The surface this nanobody covers on bS16, a protein of the bacterial small ribosomal subunit, combines strands, neighbouring loops and a helical stretch. It offers aromatic rings to lean against, along with charges of both signs. All structures and binding effects here are inferred by computation, and none has been observed in an experiment.

The target sequence is: MATTIRLTRTGAKKQPSYRVVVADSRYPRDGRHIEIIGYYNPTREPVELKINEEKALKWLRQGAQPSDTVKYLLTKAGVMEKFKASAGK

The starting nanobody is: QVQLVESGGGLVQAGGSLRLSCAASGRIDANYIMAWFRQAPGKEREFVAAVFYDGVAKYADSVKGRFTISRDNAKNTVFLQMNSLKPEDTAVYYCAAVRLDYSFSNADDYAYWGQGTQVTVSS

Folding the sequences together gives this model.
């Protein structure tokens, strides 16, 4: 199974927010997901970014591929640094 | 409704510099990644650079170290500083905007495009 970590949009038209989800790469962008691992609300003041670090690391170690935007978010949250420090496991 | 207007293109000698500007009107906020693409005659549109609302930038390999993208969120403006220009940089440069939940490197995902500004680098 090819898995990805991507954003799905939620929230109101003027106040969109995003869930960070693990999904099968074969499914549509707004389709079914396997697990929610966080959320991102860039229009909040302050900006809201919350990542379940244990779930994120688990999926990364299993080979899930983050989208470019999710990689940016995981880097901001310190998850990518911890993933690399765990010797790529 | 969003409109993007590029400026700053022109003719420059190889090794020279240009700075492109892109003024955005309408609702471009933290939900949007801003980017530059380029298209040379007879070639496909090519990703050049993207910048997130907080200033984090991403670049195509062909321009890393030579180009710098930035955005001024207060003025709703995006810039592309192009240094050490080469003849192969000759193209129409397009400003574009995409929502965070789309791919910033895939031109087909972009919702908003400017009309383009020509950059010509002579040898």
């Amino acid at each position: 199974m090819a898995t990805t970590i991507r954003l799905t949009r939620t929230g109101a038209k003027k106040q969109p927010s995003y869930r960070v989800v693990v999904a099968d790469s074969r499914y549509p962008r707004d389709g079914r997901h396997i697990e929610i691992i966080g959320y991102y609300n860039p229009t909040r003041e302050p900006v809201e970014l919350k990542i379940n670090e244990e779930k994120a690391l688990k999926w990364l170690r299993q080979g899930a591929q983050p989208s470019d935007t999710v990689k940016y978010l995981l880097t901001k949250a310190g998850v990518m640094e911890k993933f690399k420090a765990s010797a790529g496991k | 409704q969003v409109q993007l207007v590029e400026s700053g293109g022109g003719l420059v000698q190889a090794g020279g510099s240009l700075r492109l500007s892109c003024a955005a009107s309408g609702r471009i906020d933290a939900n949007y990644i801003m980017a530059w693409f380029r298209q040379a005659p007879g070639k496909e549109r090519e990703f050049v650079a993207a910048v997130f609302y907080d200033g984090v930038a991403k670049y195509a390999d062909s321009v890393k170290g030579r180009f710098t993208i930035s955005r001024d969120n207060a003025k709703n403006t995006v810039f592309l500083q192009m240094n050490s220009l080469k003849p192969e940089d000759t193209a129409v440069y397009y400003c574009a905007a995409v929502r965070l939940d789309y791919s910033f490197s895939n031109a087909d995902d972009y919702a908003y495009w400017g009309q383009g500004t020509q950059v010509t680098v002579s040898s």

Numbering runs sequentially along each chain, without an antibody numbering scheme. At the outset, the binder's CDR1 lies against target P16, Y18 and P42, and its CDR2 against T69, Y72 and K76. CDR3 reaches from the target's strands to its helical D68 and T69. Each candidate makes replacements in the baseline, the best binder so far, and is compared with it.

Problem: Is R99Y something I'd regret ordering, binding-wise?

Solution: Probably; predicted binding gets much worse. Binder R99, in CDR3, rests against target R9 despite their shared positive charge. Tyrosine removes that apparent repulsion, yet the candidate has no reliable docking position. Arginine may be doing something the contacts don't reveal, and it stays.

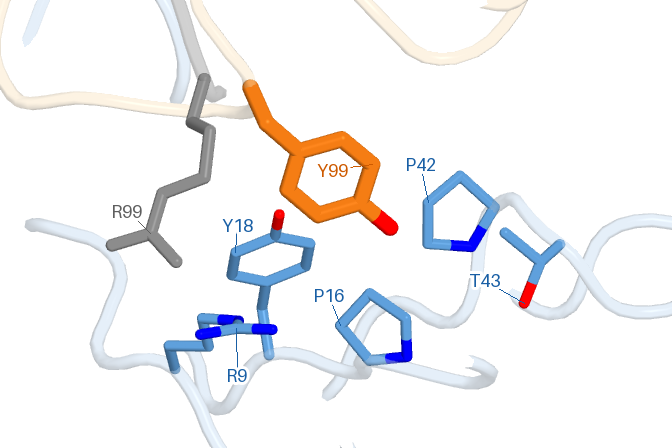
R99Y laid onto the baseline's pose near target R9 and Y18, with the old side chain gray, the new one orange and target residues blue. Here and below, any dashes link polar atoms that lie close in one sampled model; only those that persist from model to model count as bonds in the text.

Problem: Does N31Y favour or disfavour binding?

Solution: It favours predicted binding. In CDR1, N31 touches target P16 and hydrogen-bonds to Y18. Tyrosine spreads across Q15, P16, Y18, P42 and T43 and bonds to the P16 backbone, so a broad ring with a polar tip seems to suit these proline-bearing loops. CDR3 also gains a salt bridge from D101 to target R9, plus hydrogen bonds to target D68. This becomes the baseline.

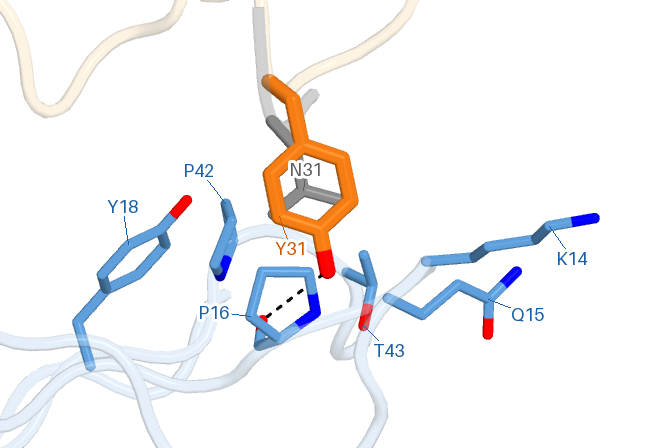
N31Y among target Q15, P16, Y18, P42 and T43.

Problem: Does the R99I variant bind more tightly than the baseline?

Solution: No, it is predicted to bind far less tightly. Isoleucine also removes the positive charge beside target R9, and again no dependable pose emerges. Perhaps the CDR3 loop needs arginine's length or polar end. We keep R99.

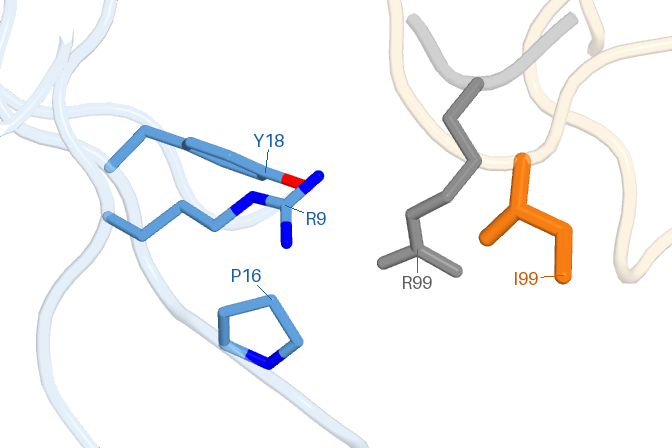
R99I laid onto the baseline's pose near target R9, P16 and Y18.

Problem: Briefly: A30S+Y31L and binding?

Solution: The pair badly impairs modelled binding and is dropped. Binder A30 sits against target P42, beside the wide footprint of Y31. With serine and leucine, the binder cannot be placed confidently. Losing the ring and its hydrogen bond is a plausible cause, but the two replacements can't be separated.

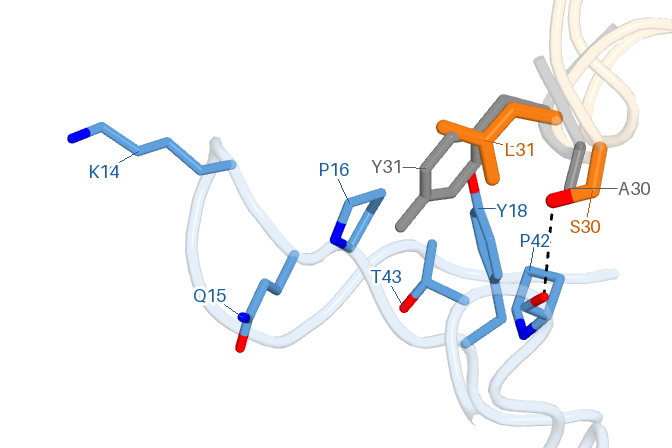
A30S+Y31L beside target Q15, P16, Y18 and P42.

Problem: Is D54F+S105K worth synthesizing if my goal is tighter binding?

Solution: No, it is expected to bind much worse. D54 in CDR2 hydrogen-bonds to target Y72 and forms a salt bridge with K76, while S105 in CDR3 hydrogen-bonds to target D68. Phenylalanine cannot make those polar links, and lysine may be too long for serine's spot. No convincing pose remains, so the baseline stands.

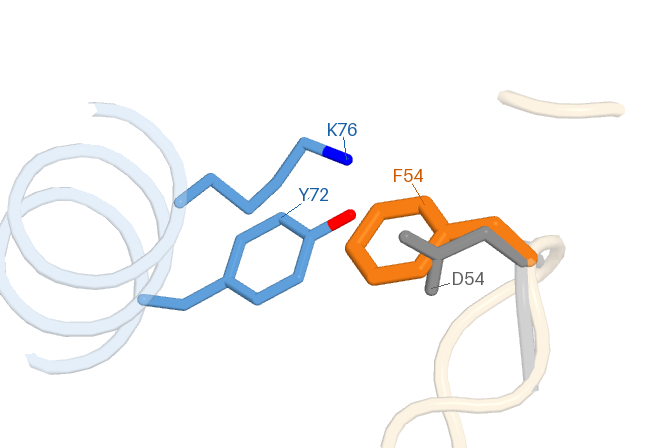
D54F laid onto the baseline's pose beside target Y72 and K76.

Problem: Is binding impaired by I33V+D101E+S103D?

Solution: Not at all; predicted binding is enhanced. In CDR3, the longer E101 keeps the salt bridge to target R9, trades packing against L7 for R9, and adds a hydrogen bond to Y18. D103 bonds to the backbone of target D68, though this brings two acids together. In CDR1, V33 gives up a faint touch on target T69. No single replacement can take the credit, and all three enter the baseline.

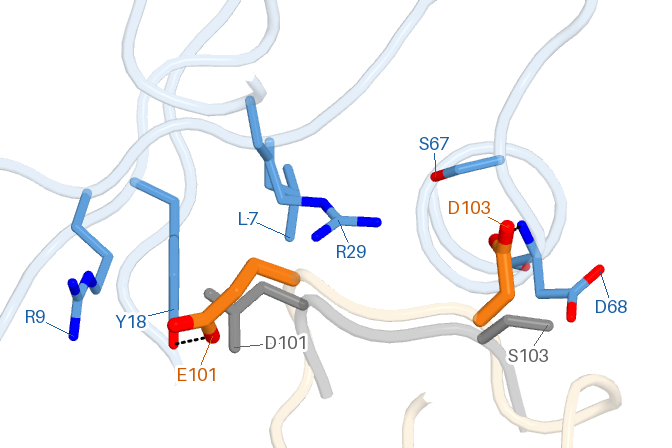
D101E and S103D with target L7, R9, Y18 and D68.

Problem: Would I regret ordering F52L+D54Q?

Solution: Probably; computed binding falls sharply and the binder docks differently. F52 in CDR2 lies against target T69 and Y72, whereas leucine only grazes D68. Q54 still touches target Y72 but loses the hydrogen bond and the K76 salt bridge. The ring and acid may jointly anchor CDR2, and both stay.

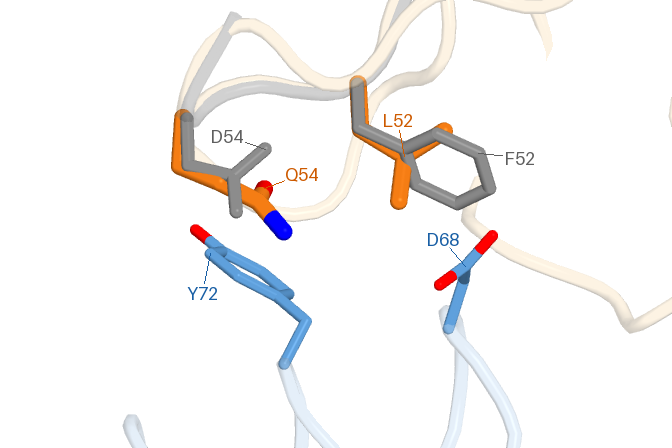
F52L+D54Q near target D68 and Y72, with the old binder laid onto the new pose.

Problem: Does Y102T+F104L favour or disfavour binding?

Solution: It disfavours predicted binding. In CDR3, threonine reaches target L7 and Y18, where Y102 only brushes T69. But leucine loses F104's packing and backbone hydrogen bond with target D68. The binder shifts, taking A30 off target P42 and breaking Y31's bond to P16. The new contacts apparently don't repay those losses, and the pair is discarded.

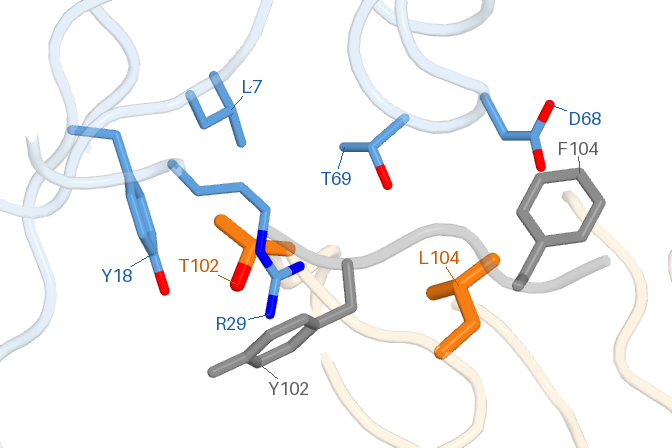
Y102T+F104L with target L7, Y18, D68 and T69.

Problem: Does the F52Y variant bind more tightly than the baseline?

Solution: No, far less tightly in the prediction. Tyrosine hydrogen-bonds to target T69, but its ring leaves Y72 for D68. The pose slides, costing CDR1 its A30 contact with target P42, and Y31's links to Q15 and P16. In this setting, the local bond seems to come at the expense of the wider fit. The baseline is unchanged.

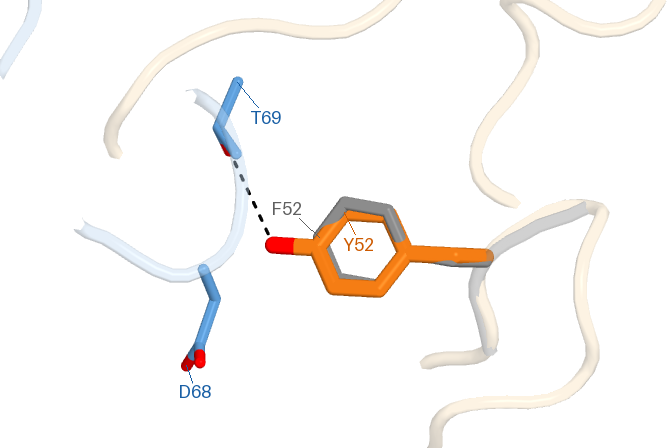
F52Y beside target D68 and T69, with the old binder laid onto the new pose.

Problem: Briefly: A30M+D103S+D109N and binding?

Solution: The trio impairs predicted binding and is set aside. M30 touches target P42 just as alanine does, S103 hydrogen-bonds to target D68 without the charge conflict, and CDR3 position 109 makes no lasting contact either way. Binder L100 loses target P42, and E101 swaps packing against R9 for L7. These small changes don't clearly explain the decline.

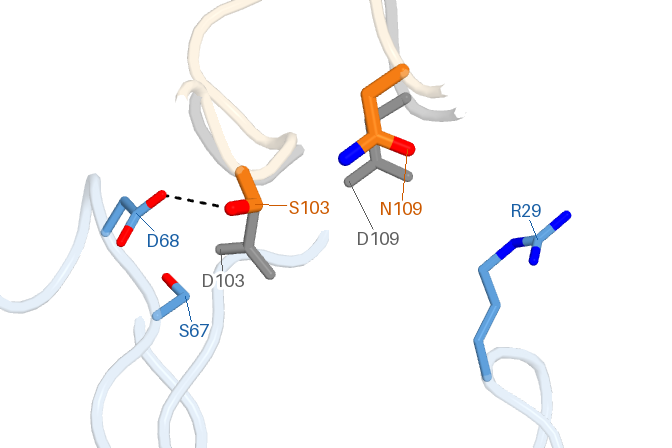
D103S and D109N shown with target R29, S67 and D68.

Problem: Is F52Y+K58I+D103S worth synthesizing for tighter binding?

Solution: Likely yes, as predicted binding improves. This time Y52 hydrogen-bonds to both the side chain and backbone of target T69 while staying against Y72. S103 bonds to target D68, and CDR2 position 58 has no steady contact before or after. Since F52Y alone fares badly on the same baseline, K58I, D103S or both must change the picture, perhaps by letting the ring settle differently. All three are carried forward.

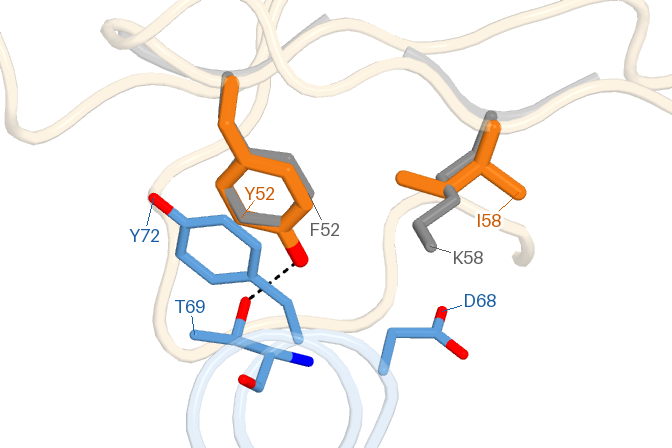
F52Y and K58I shown with target D68, T69 and Y72.

Problem: Is binding impaired by Y52N+F104L?

Solution: Yes, severely, according to the prediction. The replacements remove one ring from target T69 and Y72 and another from D68, and no trustworthy pose is found. The smaller side chains probably cover this helical surface poorly, although either could be responsible. Both rings stay.

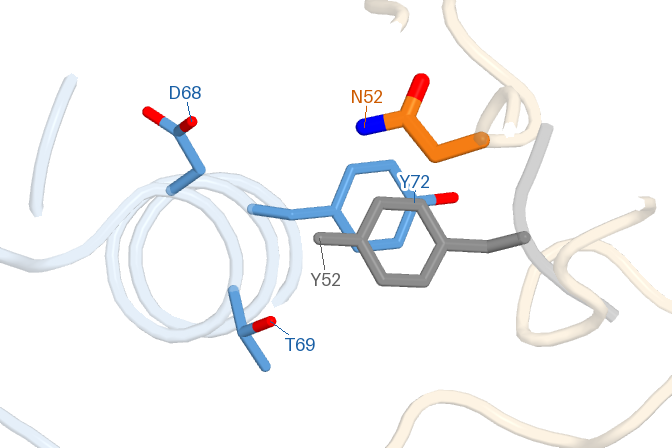
Y52N with target D68, T69 and Y72.

Problem: Is R99Q+Y102W+F104P an order I'd regret?

Solution: Probably; modelled binding is much worse, with no well-defined pose. In this baseline, R99 hydrogen-bonds to target Y18, Y102 leans on R29, and F104 holds D68. Proline lacks both the aromatic ring and the backbone NH that can donate a hydrogen bond. Still, three simultaneous CDR3 replacements leave the cause open, and none is kept.

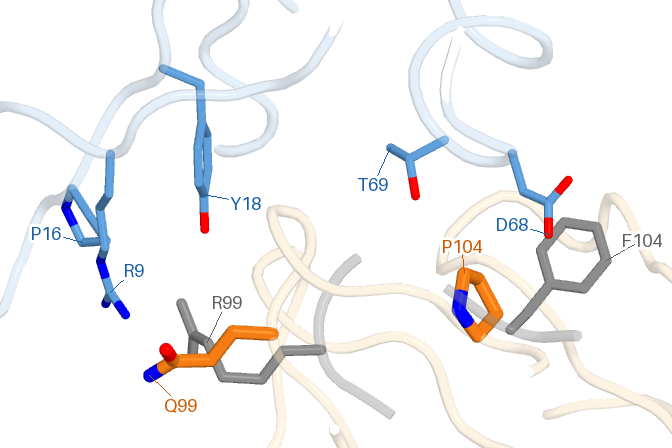
R99Q and F104P with target R9, Y18, D68 and T69.

Problem: Does A30M+E101D favour or disfavour binding?

Solution: It favours computed binding, and becomes the baseline. M30 keeps alanine's contact with target P42. D101 retains the R9 salt bridge and packs against L7 and Y18, but the hydrogen bonds from binder positions 99 and 101 to target Y18 disappear, as does L100's packing against T69. The contacts don't account for the gain, and A30M has also appeared in a weaker candidate.

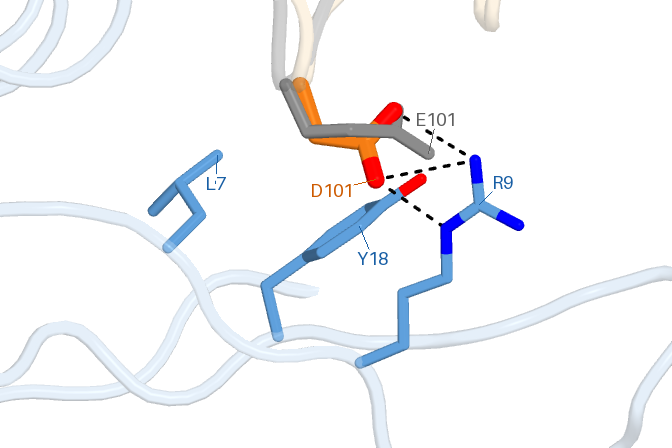
E101D beside target L7, R9 and Y18.

Problem: Does the Y52W variant bind more tightly than the baseline?

Solution: No, predicted binding is far weaker, and the docking position becomes uncertain. Tryptophan lacks the hydroxyl that bonds to target T69, and its double ring may be too bulky for the space beside Y72. Being aromatic is apparently not enough, so Y52 stays.

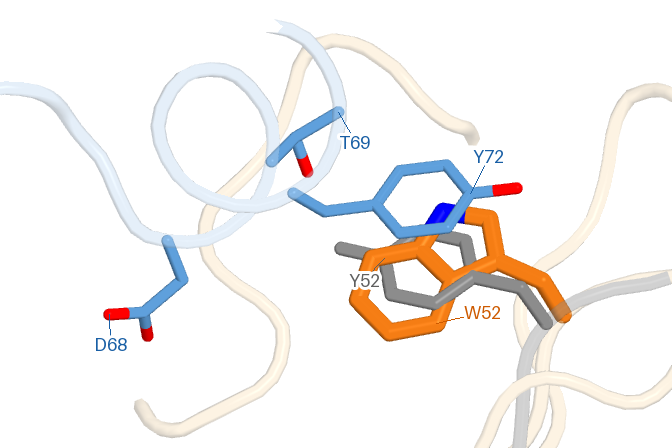
Y52W with target D68, T69 and Y72.

Problem: Briefly: L100Y and binding?

Solution: It greatly impairs predicted binding. L100 in CDR3 nestles among target Y18, Y40 and P42, while its backbone bonds to T69. With tyrosine, no credible pose is found, suggesting that this hydrophobic niche suits a compact side chain better than a long, polar-tipped ring. Leucine stays.

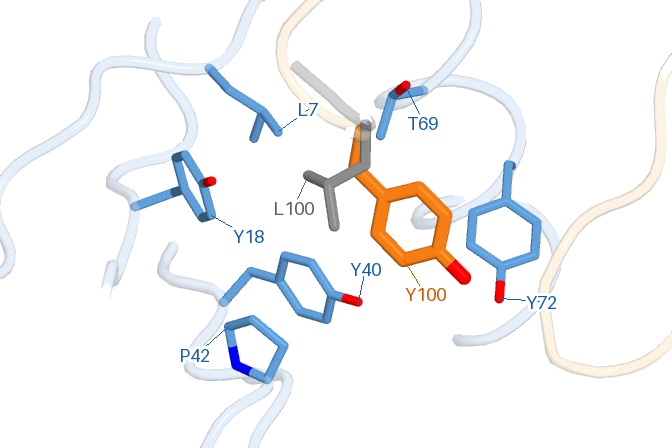
L100Y among target Y18, Y40, P42 and T69.

The best design overall is the baseline reached with A30M+E101D. It has a confidently modelled interface and is predicted to bind far better than the start. With positions 101 and 103 back at their original residues, its net replacements are A30M+N31Y+I33V+F52Y+K58I.

Its sequence is: QVQLVESGGGLVQAGGSLRLSCAASGRIDMYYVMAWFRQAPGKEREFVAAVYYDGVAIYADSVKGRFTISRDNAKNTVFLQMNSLKPEDTAVYYCAAVRLDYSFSNADDYAYWGQGTQVTVSS

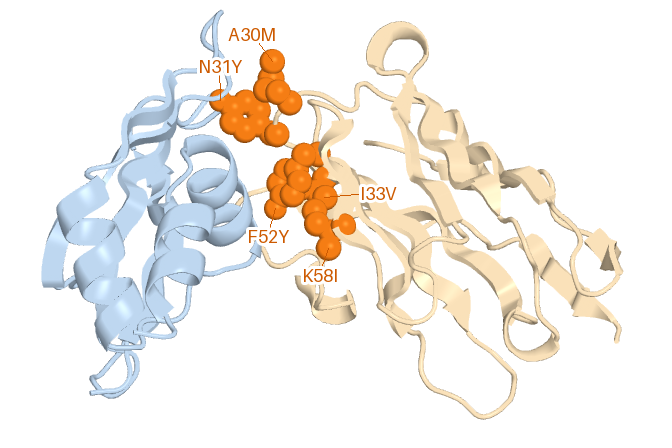
The final complex, with the target pale blue, the binder pale orange and side chains that differ from the start as orange spheres.

So what does this target want? Against its loops, the predictions favour tyrosine at binder position 31, the only improvement traced to a single replacement, with alanine or methionine at 30 touching target P42. In CDR3, they favour leucine at 100 among target Y18, Y40 and P42, and an acid of either length at 101 to pair with target R9.

On the helical side, they favour a single aromatic ring at binder position 52 against target T69 and Y72, with tyrosine preferred only alongside K58I+D103S. Nearby, binder V56 rests on target Y72 and D54 pairs with K76. Target D68 is held by binder F104, flanked by small hydrogen-bonding serines. The support for D54, F104 and these serines comes from contacts and combined replacements, so it is less direct.

The predictions argue against enlarging binder position 52 to tryptophan or 100 to tyrosine, and against combinations that strip the rings from 31, 52 or 104. They also favour leaving binder R99 alone: however awkward it looks beside target R9, every candidate that replaces it loses a reliable pose.